The starting design is a 93-residue minibinder that lays its third and fourth helices, and the loop between them, against the YodL-like protein of Tissierella praeacuta.

Target sequence: MQFMKNEESLKNVRIWQLKADSDFSMRFISFDEFEKQFGQPDKNSDEVIYDGSLPTNNLDAIYEICNSNHPNSYKGHSLSMSDVVEMYDENGSEFHYVDRFGFKEIGFETQEQTQAFDMKM

Starting binder: MSKKEKIKKIKKIKKKVVEVSKDSSKEVLEAIDEFFEGVLDDVENVPDDDLKEEVLMLLSRFFRIVARKVSEKLYKQILELLKELMKIIESPN

Folding the sequences together gives this model.
């Protein structure tokens, strides 16, 4: 059976939201405001509330899906500012902070990972 | 804090949010009313252990409508008032 030549390769999508016990002041703020108050986003403050396939790699379409018709196994609130969208495949991950007017690509590392990287430089 | 006391404090916060937002669009003002109606209903009807999560769901819907429709100054004013709301939501009964 011949596969149809794909026009683009879909990535998997992981949605990160702040843990339930996180300080409310971390929520619903822009990336610039988050960075000013708390530094870089840190995976240890977040938890995965969705991990699966969606029929698009387009971030705006993902936002609409996660706000209007949650996919099965979606456990958190509707996708909102301060959440992180991870797009990933076998080649790695891209992390996108949900900002006030779009998305901001981020590293999304733990504090331990950041400190180890700095020491190597 | 009793439920009756929480309801009274939440209504005071609603009045402050409405006042800072008084020049906003009808859509923003309606979103504020719908949000606070939902919060007051949840305080009355949702178990304490689930209340924060339910209110966060209401906030996500609220900010989907509001975050791009108000000035940054107003957005920050609303957020500061909602921080006070969340302290009330998180208070033990």
């Amino acid at each position: 059976m011949q596969f149809m030549k794909n026009e683009e390769s879909l990535k998997n999508v992981r949605i990160w939201q702040l843990k339930a016990d996180s300080d409310f002041s971390m929520r619903f703020i822009s990336f610039d405001e988050f960075e000013k108050q708390f530094g870089q986003p840190d995976k240890n403050s977040d938890e995965v509330i969705y991990d699966g396939s969606l029929p698009t790699n387009n971030l705006d379409a993902i936002y609409e899906i996660c706000n209007s018709n949650h996919p099965n196994s979606y456990k958190g609130h509707s996708l909102s500012m301060s959440d992180v969208v991870e797009m990933y495949d076998e080649n790695g991950s891209e992390f996108h902070y949900v900002d006030r007017f779009g998305f901001k690509e981020i590293g999304f590392e733990t504090q331990e990972q950041t400190q180890a990287f700095d020491m190597k430089m | 804090m009793s439920k009756k006391e929480k309801i009274k404090k939440i209504k005071k916060i609603k009045k402050k949010v409405v006042e800072v937002s008084k020049d906003s669009s009808k859509e923003v003002l309606e979103a504020i009313d719908e949000f606070f109606e939902g919060v007051l209903d949840d305080v009355e009807n949702v178990p304490d252990d689930d209340l924060k999560e339910e209110v966060l769901m209401l906030l996500s819907r609220f900010f989907r409508i509001v975050a791009r429709k108000v000035s940054e100054k107003l957005y920050k004013q609303i957020l500061e008032l909602l921080k006070e709301l969340m302290k009330i939501i998180e208070s033990p009964n």

Binder residues Leu56, Leu59, Phe63, Leu79 and Met86 gather around the target's Phe24 and Phe28. The binder's Met57 and Ser60 meet target His77, its Arg64 pairs with target Glu64, and its backbone hydrogen-bonds to target Arg100.

Every structure and binding verdict here comes from computation, not experiment. Each step makes substitutions in the template, the best binder so far, and they carry forward only if they improve on it.

## Step 1: two smaller side chains

Problem: Binder Phe63 rests against target Phe28, and binder Leu79 against target Phe24. What do F63V and L79V do?

Solution: The variant comes out far behind in the prediction. Val63 still reaches target Phe28, but Val79 leaves Phe24 and only grazes Phe28. The valines probably cover this aromatic patch too thinly.

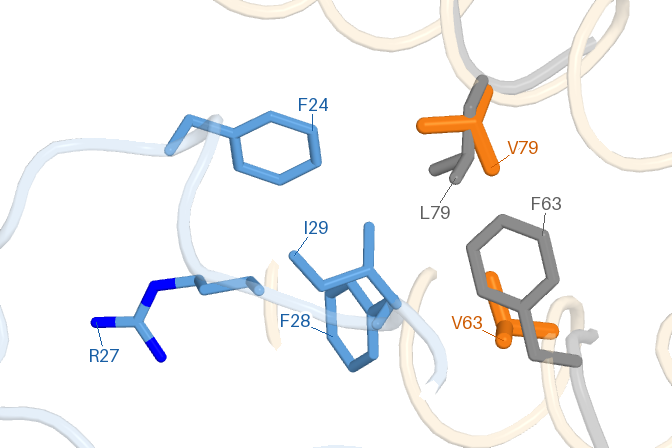
L79V and F63V near target Phe24 and Phe28, with old side chains gray, new ones orange and target residues blue. Here and below, any dashes link polar atoms that lie close in one sampled model; the text counts only contacts that most of the models share.

## Step 2: an isomer and an amide

Problem: Binder Leu56 touches target Phe24 and Arg27, while binder Ala67 hydrogen-bonds to target Arg100 through its backbone. How do L56I and A67N fare?

Solution: The pair is predicted to bind better and becomes the template. Ile56 contacts target Arg27 and His77. Asn67 adds hydrogen bonds to target Arg100, including its backbone, and binder Glu72 gains a salt bridge there, though binder Arg64 loses its own. An amide can bond where a methyl cannot, a plausible benefit, but neither substitution is tested alone.

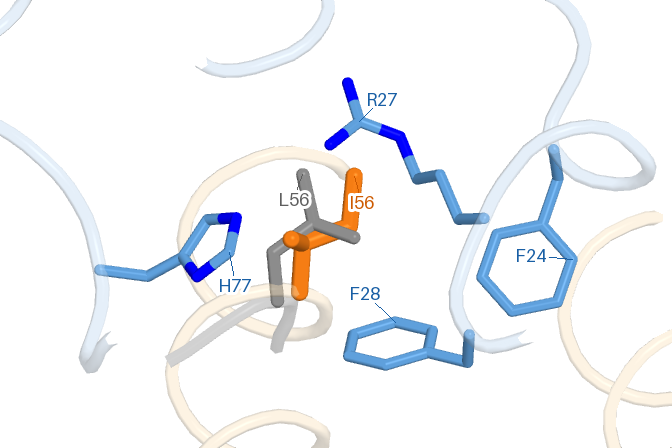
L56I among target Phe24, Arg27, Phe28 and His77.

## Step 3: small trims

Problem: Binder Ser60 touches target His77, and binder Glu72 pairs with target Arg100. Do S60A and E72D matter?

Solution: Predicted binding is about the same. Ala60 touches target His77 and Phe28, and Asp72 keeps the salt bridge, so little seems to be lost.

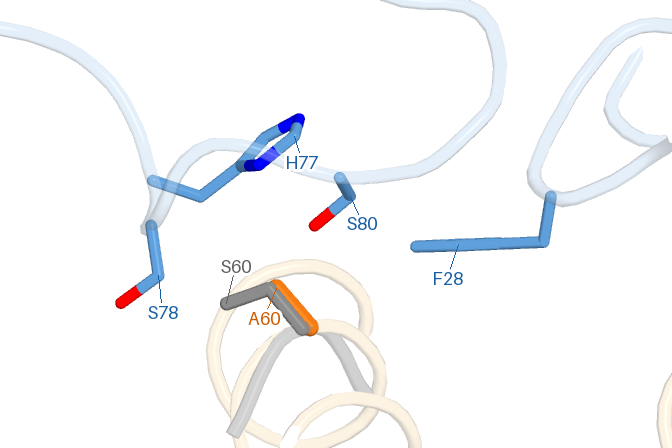
S60A beside target Phe28, His77, Ser78 and Ser80.

## Step 4: along both helices

Problem: The binder's Arg64 touches target Asn67, its Arg68 target Phe101, its Leu79 now target Phe28, and its Lys83 target Phe24 and Ser25. What follows from R64M, R68Q, L79A and K83Y?

Solution: The set is expected to reduce affinity sharply. Gln68 and Tyr83 gain hydrogen bonds to the target backbone and Met64 keeps its contact, but Ala79 loses steady contact altogether. Lost hydrophobic cover is one possible cause.

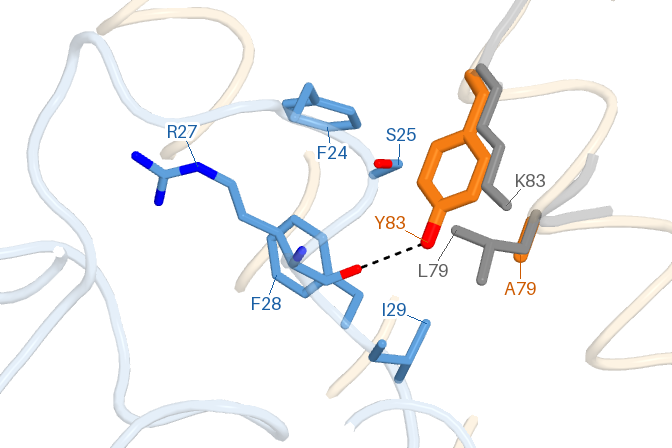
K83Y and L79A near target Phe24, Ser25, Arg27 and Phe28.

## Step 5: rearranged charges

Problem: The binder's Ser60, Arg64, Arg68 and Glu72 meet the target's His77, Asn67, Phe101 and Arg100, respectively. What about S60D, R64L, R68I and E72R?

Solution: This design is predicted to bind much worse. Asp60 hydrogen-bonds to target His77 and Ser80, and Leu64 stays against target Asn67, but Ile68 drifts off the target. Arg72 trades a salt bridge for a like charge near target Arg100, which may contribute.

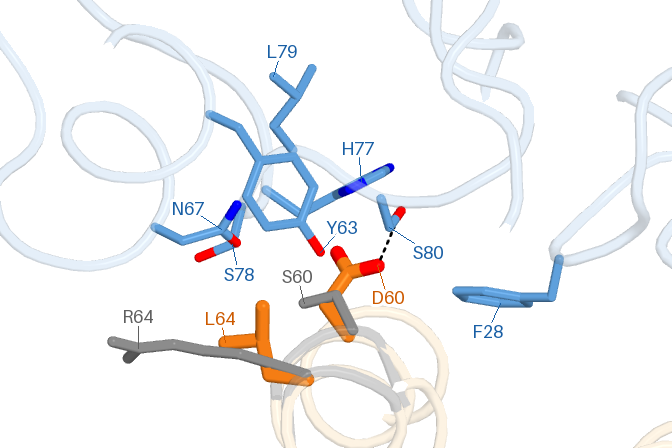
S60D and R64L near target Tyr63, Asn67, His77 and Ser80.

## Step 6: two basic residues

Problem: Binder Glu53 touches target Ala20, and binder Leu59 lies against target Phe24 and Phe28. How do E53K and L59R affect the complex?

Solution: It falls far behind in the prediction. The binder cannot be placed reliably, so there are no contacts to interpret. A long, positive side chain may fit poorly near the target's phenylalanines and Arg27.

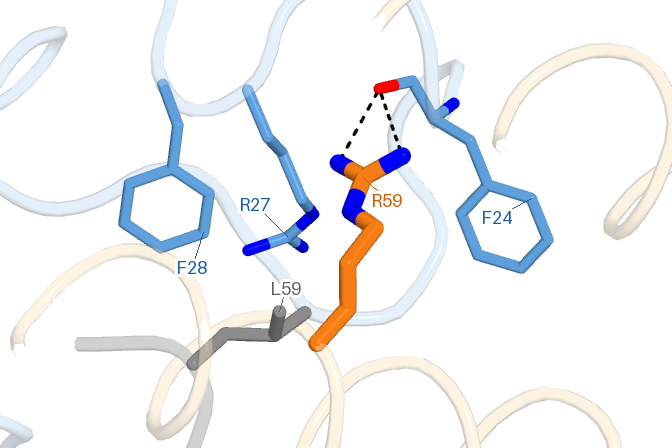
L59R with target Phe24, Arg27 and Phe28.

## Step 7: helix and loop

Problem: Binder Ser60 adjoins target His77, and the backbone of binder Val70 bonds to target Arg100. What changes with S60A and V70I?

Solution: The prediction stays roughly level. Ala60 again reaches target Phe28, and Ile70 keeps the hydrogen bond, which needs no particular side chain.

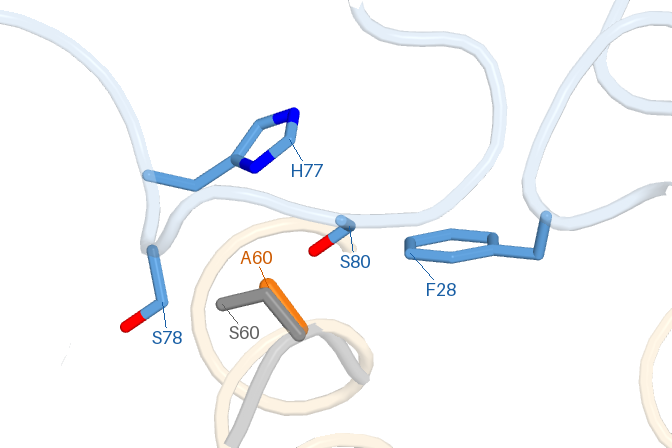
S60A with target Phe28, His77, Ser78 and Ser80.

## Step 8: aliphatic replacements

Problem: Binder Lys52 bonds to the backbone of target Ala20 and Ser22, binder Phe63 touches target Phe28, and binder Asn67 and Glu72 engage target Arg100. What do K52L, F63M, N67I and E72L bring?

Solution: A large drop in affinity is expected. All the new side chains touch the target, but the hydrogen bonds from position 52 and the salt bridge vanish, and Ile67 bonds only through its backbone. Losing the amide at 67 or the ring at 63 could be responsible.

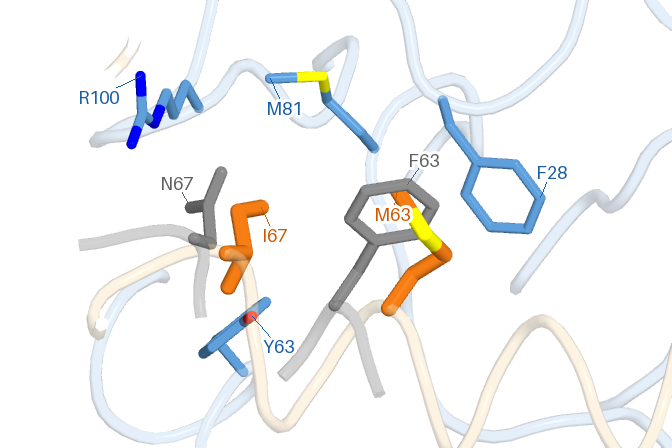
N67I and F63M near target Phe28, Met81 and Arg100.

## Step 9: arginine and methionine

Problem: Binder Phe63 contacts target Phe28, while binder Leu82 only brushes target Phe24. What happens with F63R and L82M?

Solution: The variant is predicted to bind far worse. Yet Arg63 hydrogen-bonds to target Tyr63 and Ser80, and Met82 settles against target Phe24. The contacts don't explain the loss, though burying a charge in place of a ring may be costly.

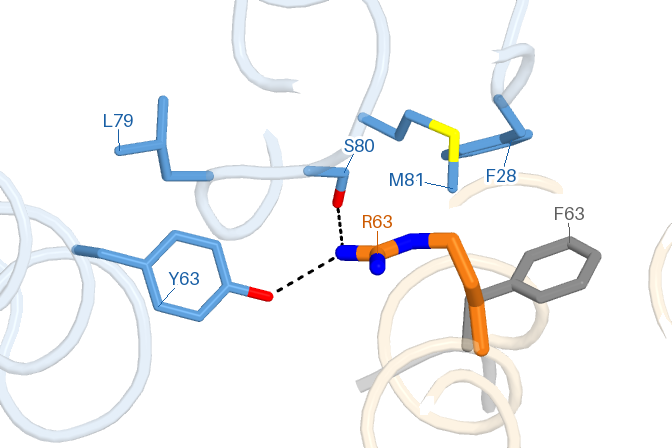
F63R among target Phe28, Tyr63, Ser80 and Met81.

## Step 10: two leucines of helix 4

Problem: Binder Leu79 touches target Phe28, and binder Leu82 skims target Phe24. How do L79Y and L82K compare?

Solution: They come out well behind in the prediction. Both hydrogen-bond to the target backbone, Tyr79 at Ser25 and Lys82 at Phe24 and Arg27. However, Tyr79 leaves target Phe28 for Ile29, and several helix 3 contacts disappear, suggesting a disturbed fit.

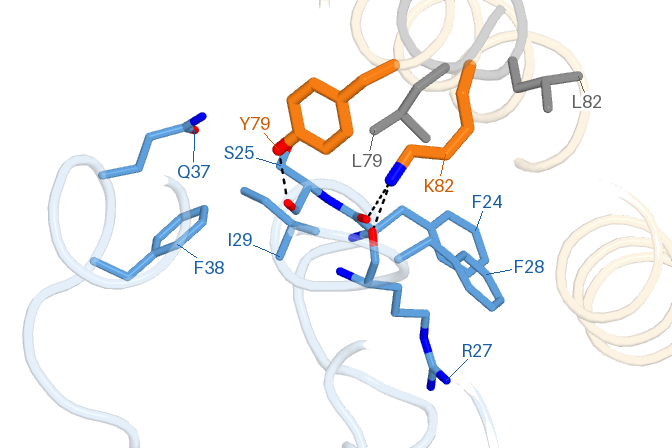
L79Y and L82K near target Phe24, Ser25, Arg27, Phe28 and Ile29.

## Step 11: similar side chains

Problem: The binder's Ser60, Arg68 and Glu72 meet target His77, Phe101 and Arg100, respectively, while its Ser91 has no lasting partner. What do S60A, R68K, E72D and S91A do?

Solution: Predicted affinity hardly moves. Lys68 and Asp72 keep their charges and partners, Ala60 adds target Phe28, and Ala91 stays clear, consistent with a largely preserved interface.

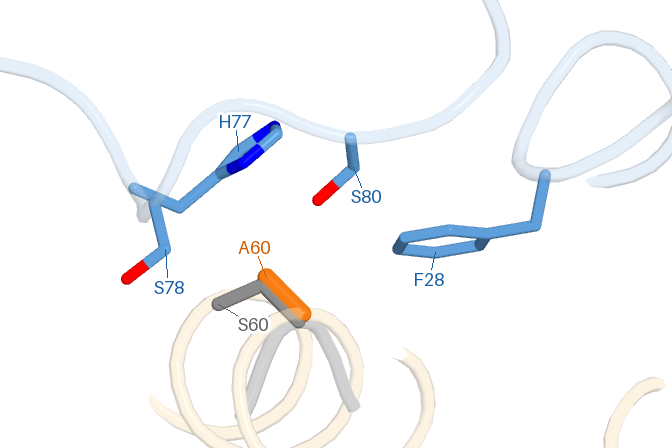
S60A near target Phe28, His77, Ser78 and Ser80.

## Step 12: serine and isoleucine

Problem: Binder Arg64 touches target Asn67. Binder Tyr75 bonds to the backbone of target Phe28 and contacts target Met81 and Arg100. What is the effect of R64S and Y75I?

Solution: The pair is expected to reduce affinity greatly. Both new residues scarcely reach the target, and binder Asn67 and Glu72 lose a hydrogen bond and a salt bridge to target Arg100. Tyrosine's reach and hydroxyl may help organize this region.

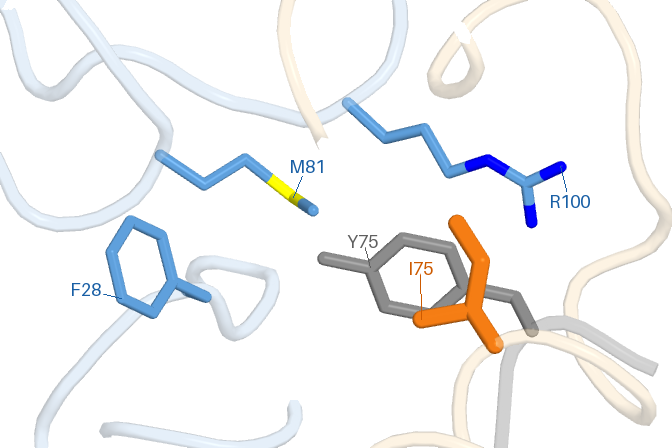
Y75I with target Phe28, Met81 and Arg100.

## Step 13: along helix 3

Problem: The binder's Met57 touches target His77, its Leu59 target Phe24 and Phe28, and its Arg64 target Asn67, while its Val70 backbone bonds to target Arg100. How do M57E, L59I, R64Y and V70I perform?

Solution: The design comes out ahead in the prediction and becomes the template. Glu57 keeps target His77 and hydrogen-bonds to the side chain and backbone of target Ser78. Tyr64 lies against target Tyr63, Glu64 and Asn67, hydrogen-bonding to that glutamate. Ile59 and Ile70 keep their predecessors' contacts. Positions 57 and 64 are the likeliest contributors, though neither is isolated.

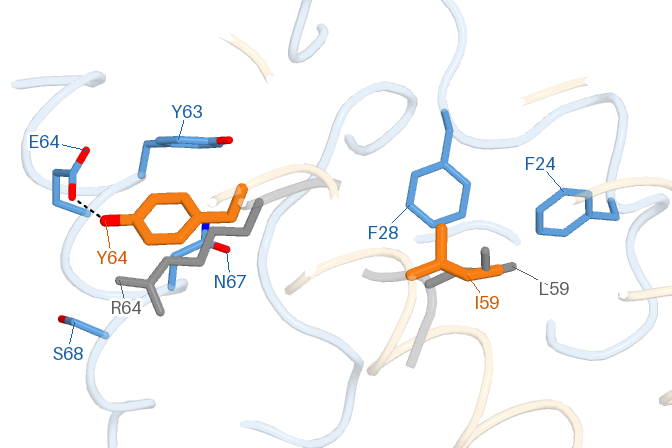
R64Y and L59I near target Phe24, Phe28, Tyr63, Glu64 and Asn67.

## Step 14: around the loop

Problem: Binder Glu53 now just grazes target Ala20. Binder Arg68 touches target Phe101, and binder Ser71 brushes target Arg100, with which binder Glu72 pairs. What comes of E53K, R68A, S71P and E72A?

Solution: Predicted binding is essentially unchanged. Lys53 makes no stable contact, the others only skim the target, and the salt bridge is gone, so these side chains appear dispensable here. Tolerance of E53K also points toward L59R as the trouble in step 6, albeit on a different template.

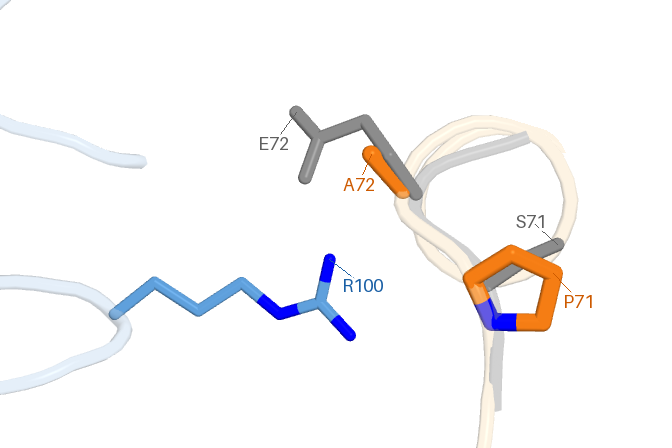
E72A and S71P beside target Arg100.

## Step 15: an acid and an isomer

Problem: Binder Ile59 touches target Phe24 and Phe28, and binder Leu82 lightly meets Phe24. What do I59D and L82I change?

Solution: The variant is predicted to bind about as well. Asp59 retains only target Phe28, while Ile82 moves against target Phe24, perhaps compensating. Position 59 apparently need not be hydrophobic.

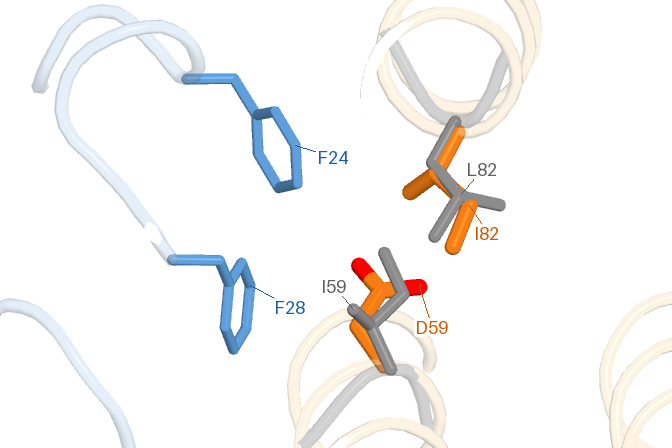
I59D and L82I with target Phe24 and Phe28.

## Step 16: new rings

Problem: Binder Ile56 contacts target Arg27, Phe28 and His77. The binder's Phe63, Glu72 and Met86 meet target Phe28, Arg100 and Phe24, respectively. How do I56W, F63Y, E72V and M86Q fare?

Solution: The set comes out behind in the prediction. Trp56 extends to target Ala20 and Phe24 and Gln86 keeps Phe24, but Tyr63 loses steady contact and Val72 cannot form the salt bridge. Since that bridge was expendable in step 14, position 63 or crowding by Trp56 is more suspect.

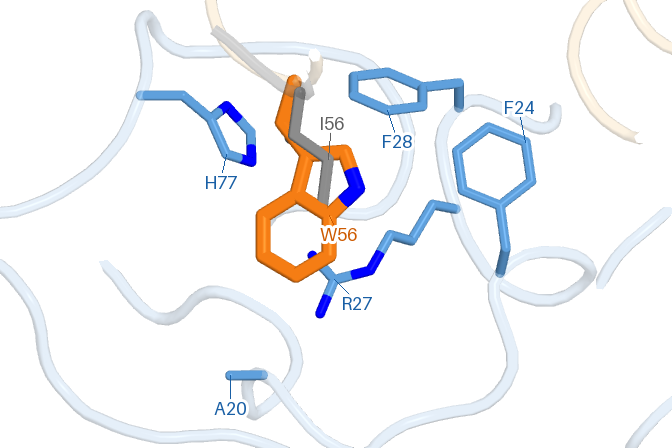
I56W among target Ala20, Phe24, Arg27, Phe28 and His77.

## Step 17: proline and lysine

Problem: Binder Lys52 bonds to the backbone of target Ala20 and Ser22 but sits near the like-charged target Arg27. Binder Arg61 brushes target Ser78. What do K52P and R61K do?

Solution: The prediction shows no clear difference. Pro52 has no steady partner, and Lys61 still only brushes target Ser78. Relief from repulsion may offset the lost hydrogen bonds.

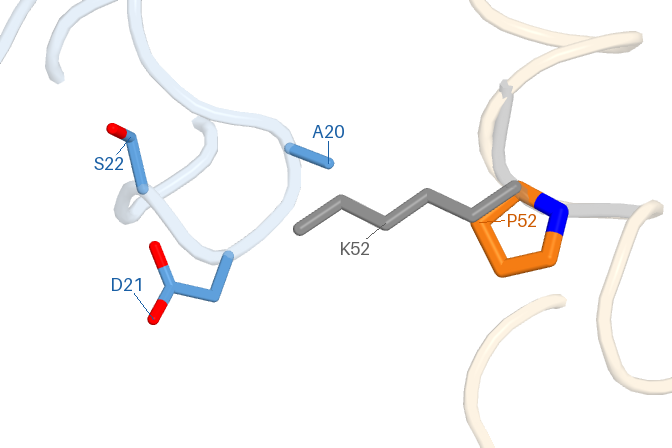
K52P near target Ala20, Asp21 and Ser22.

## What this target wants

The best design comes from step 13 and carries L56I, M57E, L59I, R64Y, A67N and V70I. It is predicted to bind far better than the start, with a confidently modelled interface.

Final binder: MSKKEKIKKIKKIKKKVVEVSKDSSKEVLEAIDEFFEGVLDDVENVPDDDLKEEVIELISRFFYIVNRKISEKLYKQILELLKELMKIIESPN

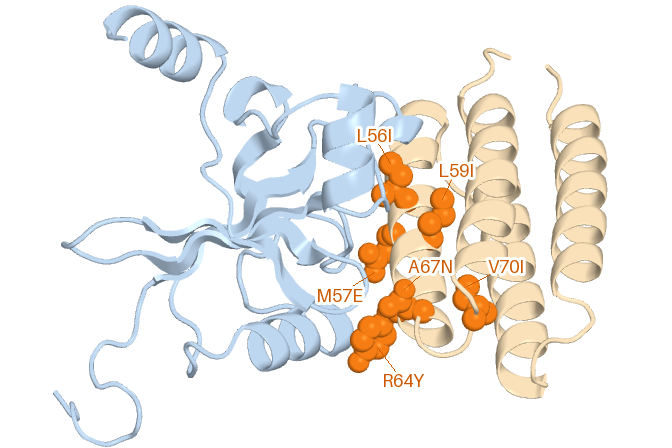
The final complex, with the target pale blue, the binder pale orange and side chains that differ from the start as orange spheres.

The predictions favor hydrophobic cover over the target's Phe24 and Phe28, supplied by the binder's Ile56, Phe63 and Leu79, with Ile59 and Met86 alongside. Every variant replacing Phe63 or Leu79 falls behind, though always with other substitutions present.

Around that patch, they favor side chains that combine close fit with hydrogen bonding: binder Glu57 at target Ser78, binder Tyr64 at target Glu64, binder Asn67 at target Arg100, and binder Tyr75 at the backbone of target Phe28. Binder position 60 accepts serine or alanine, and positions 52, 53, 68 and 72 tolerate some changes that erase their contacts.

The predictions argue against shrinking binder residues 63, 75 or 79, and against arginine at 59, 63 or 72. New hydrogen bonds repeatedly fail to rescue variants that disturb the packing around the target's phenylalanines.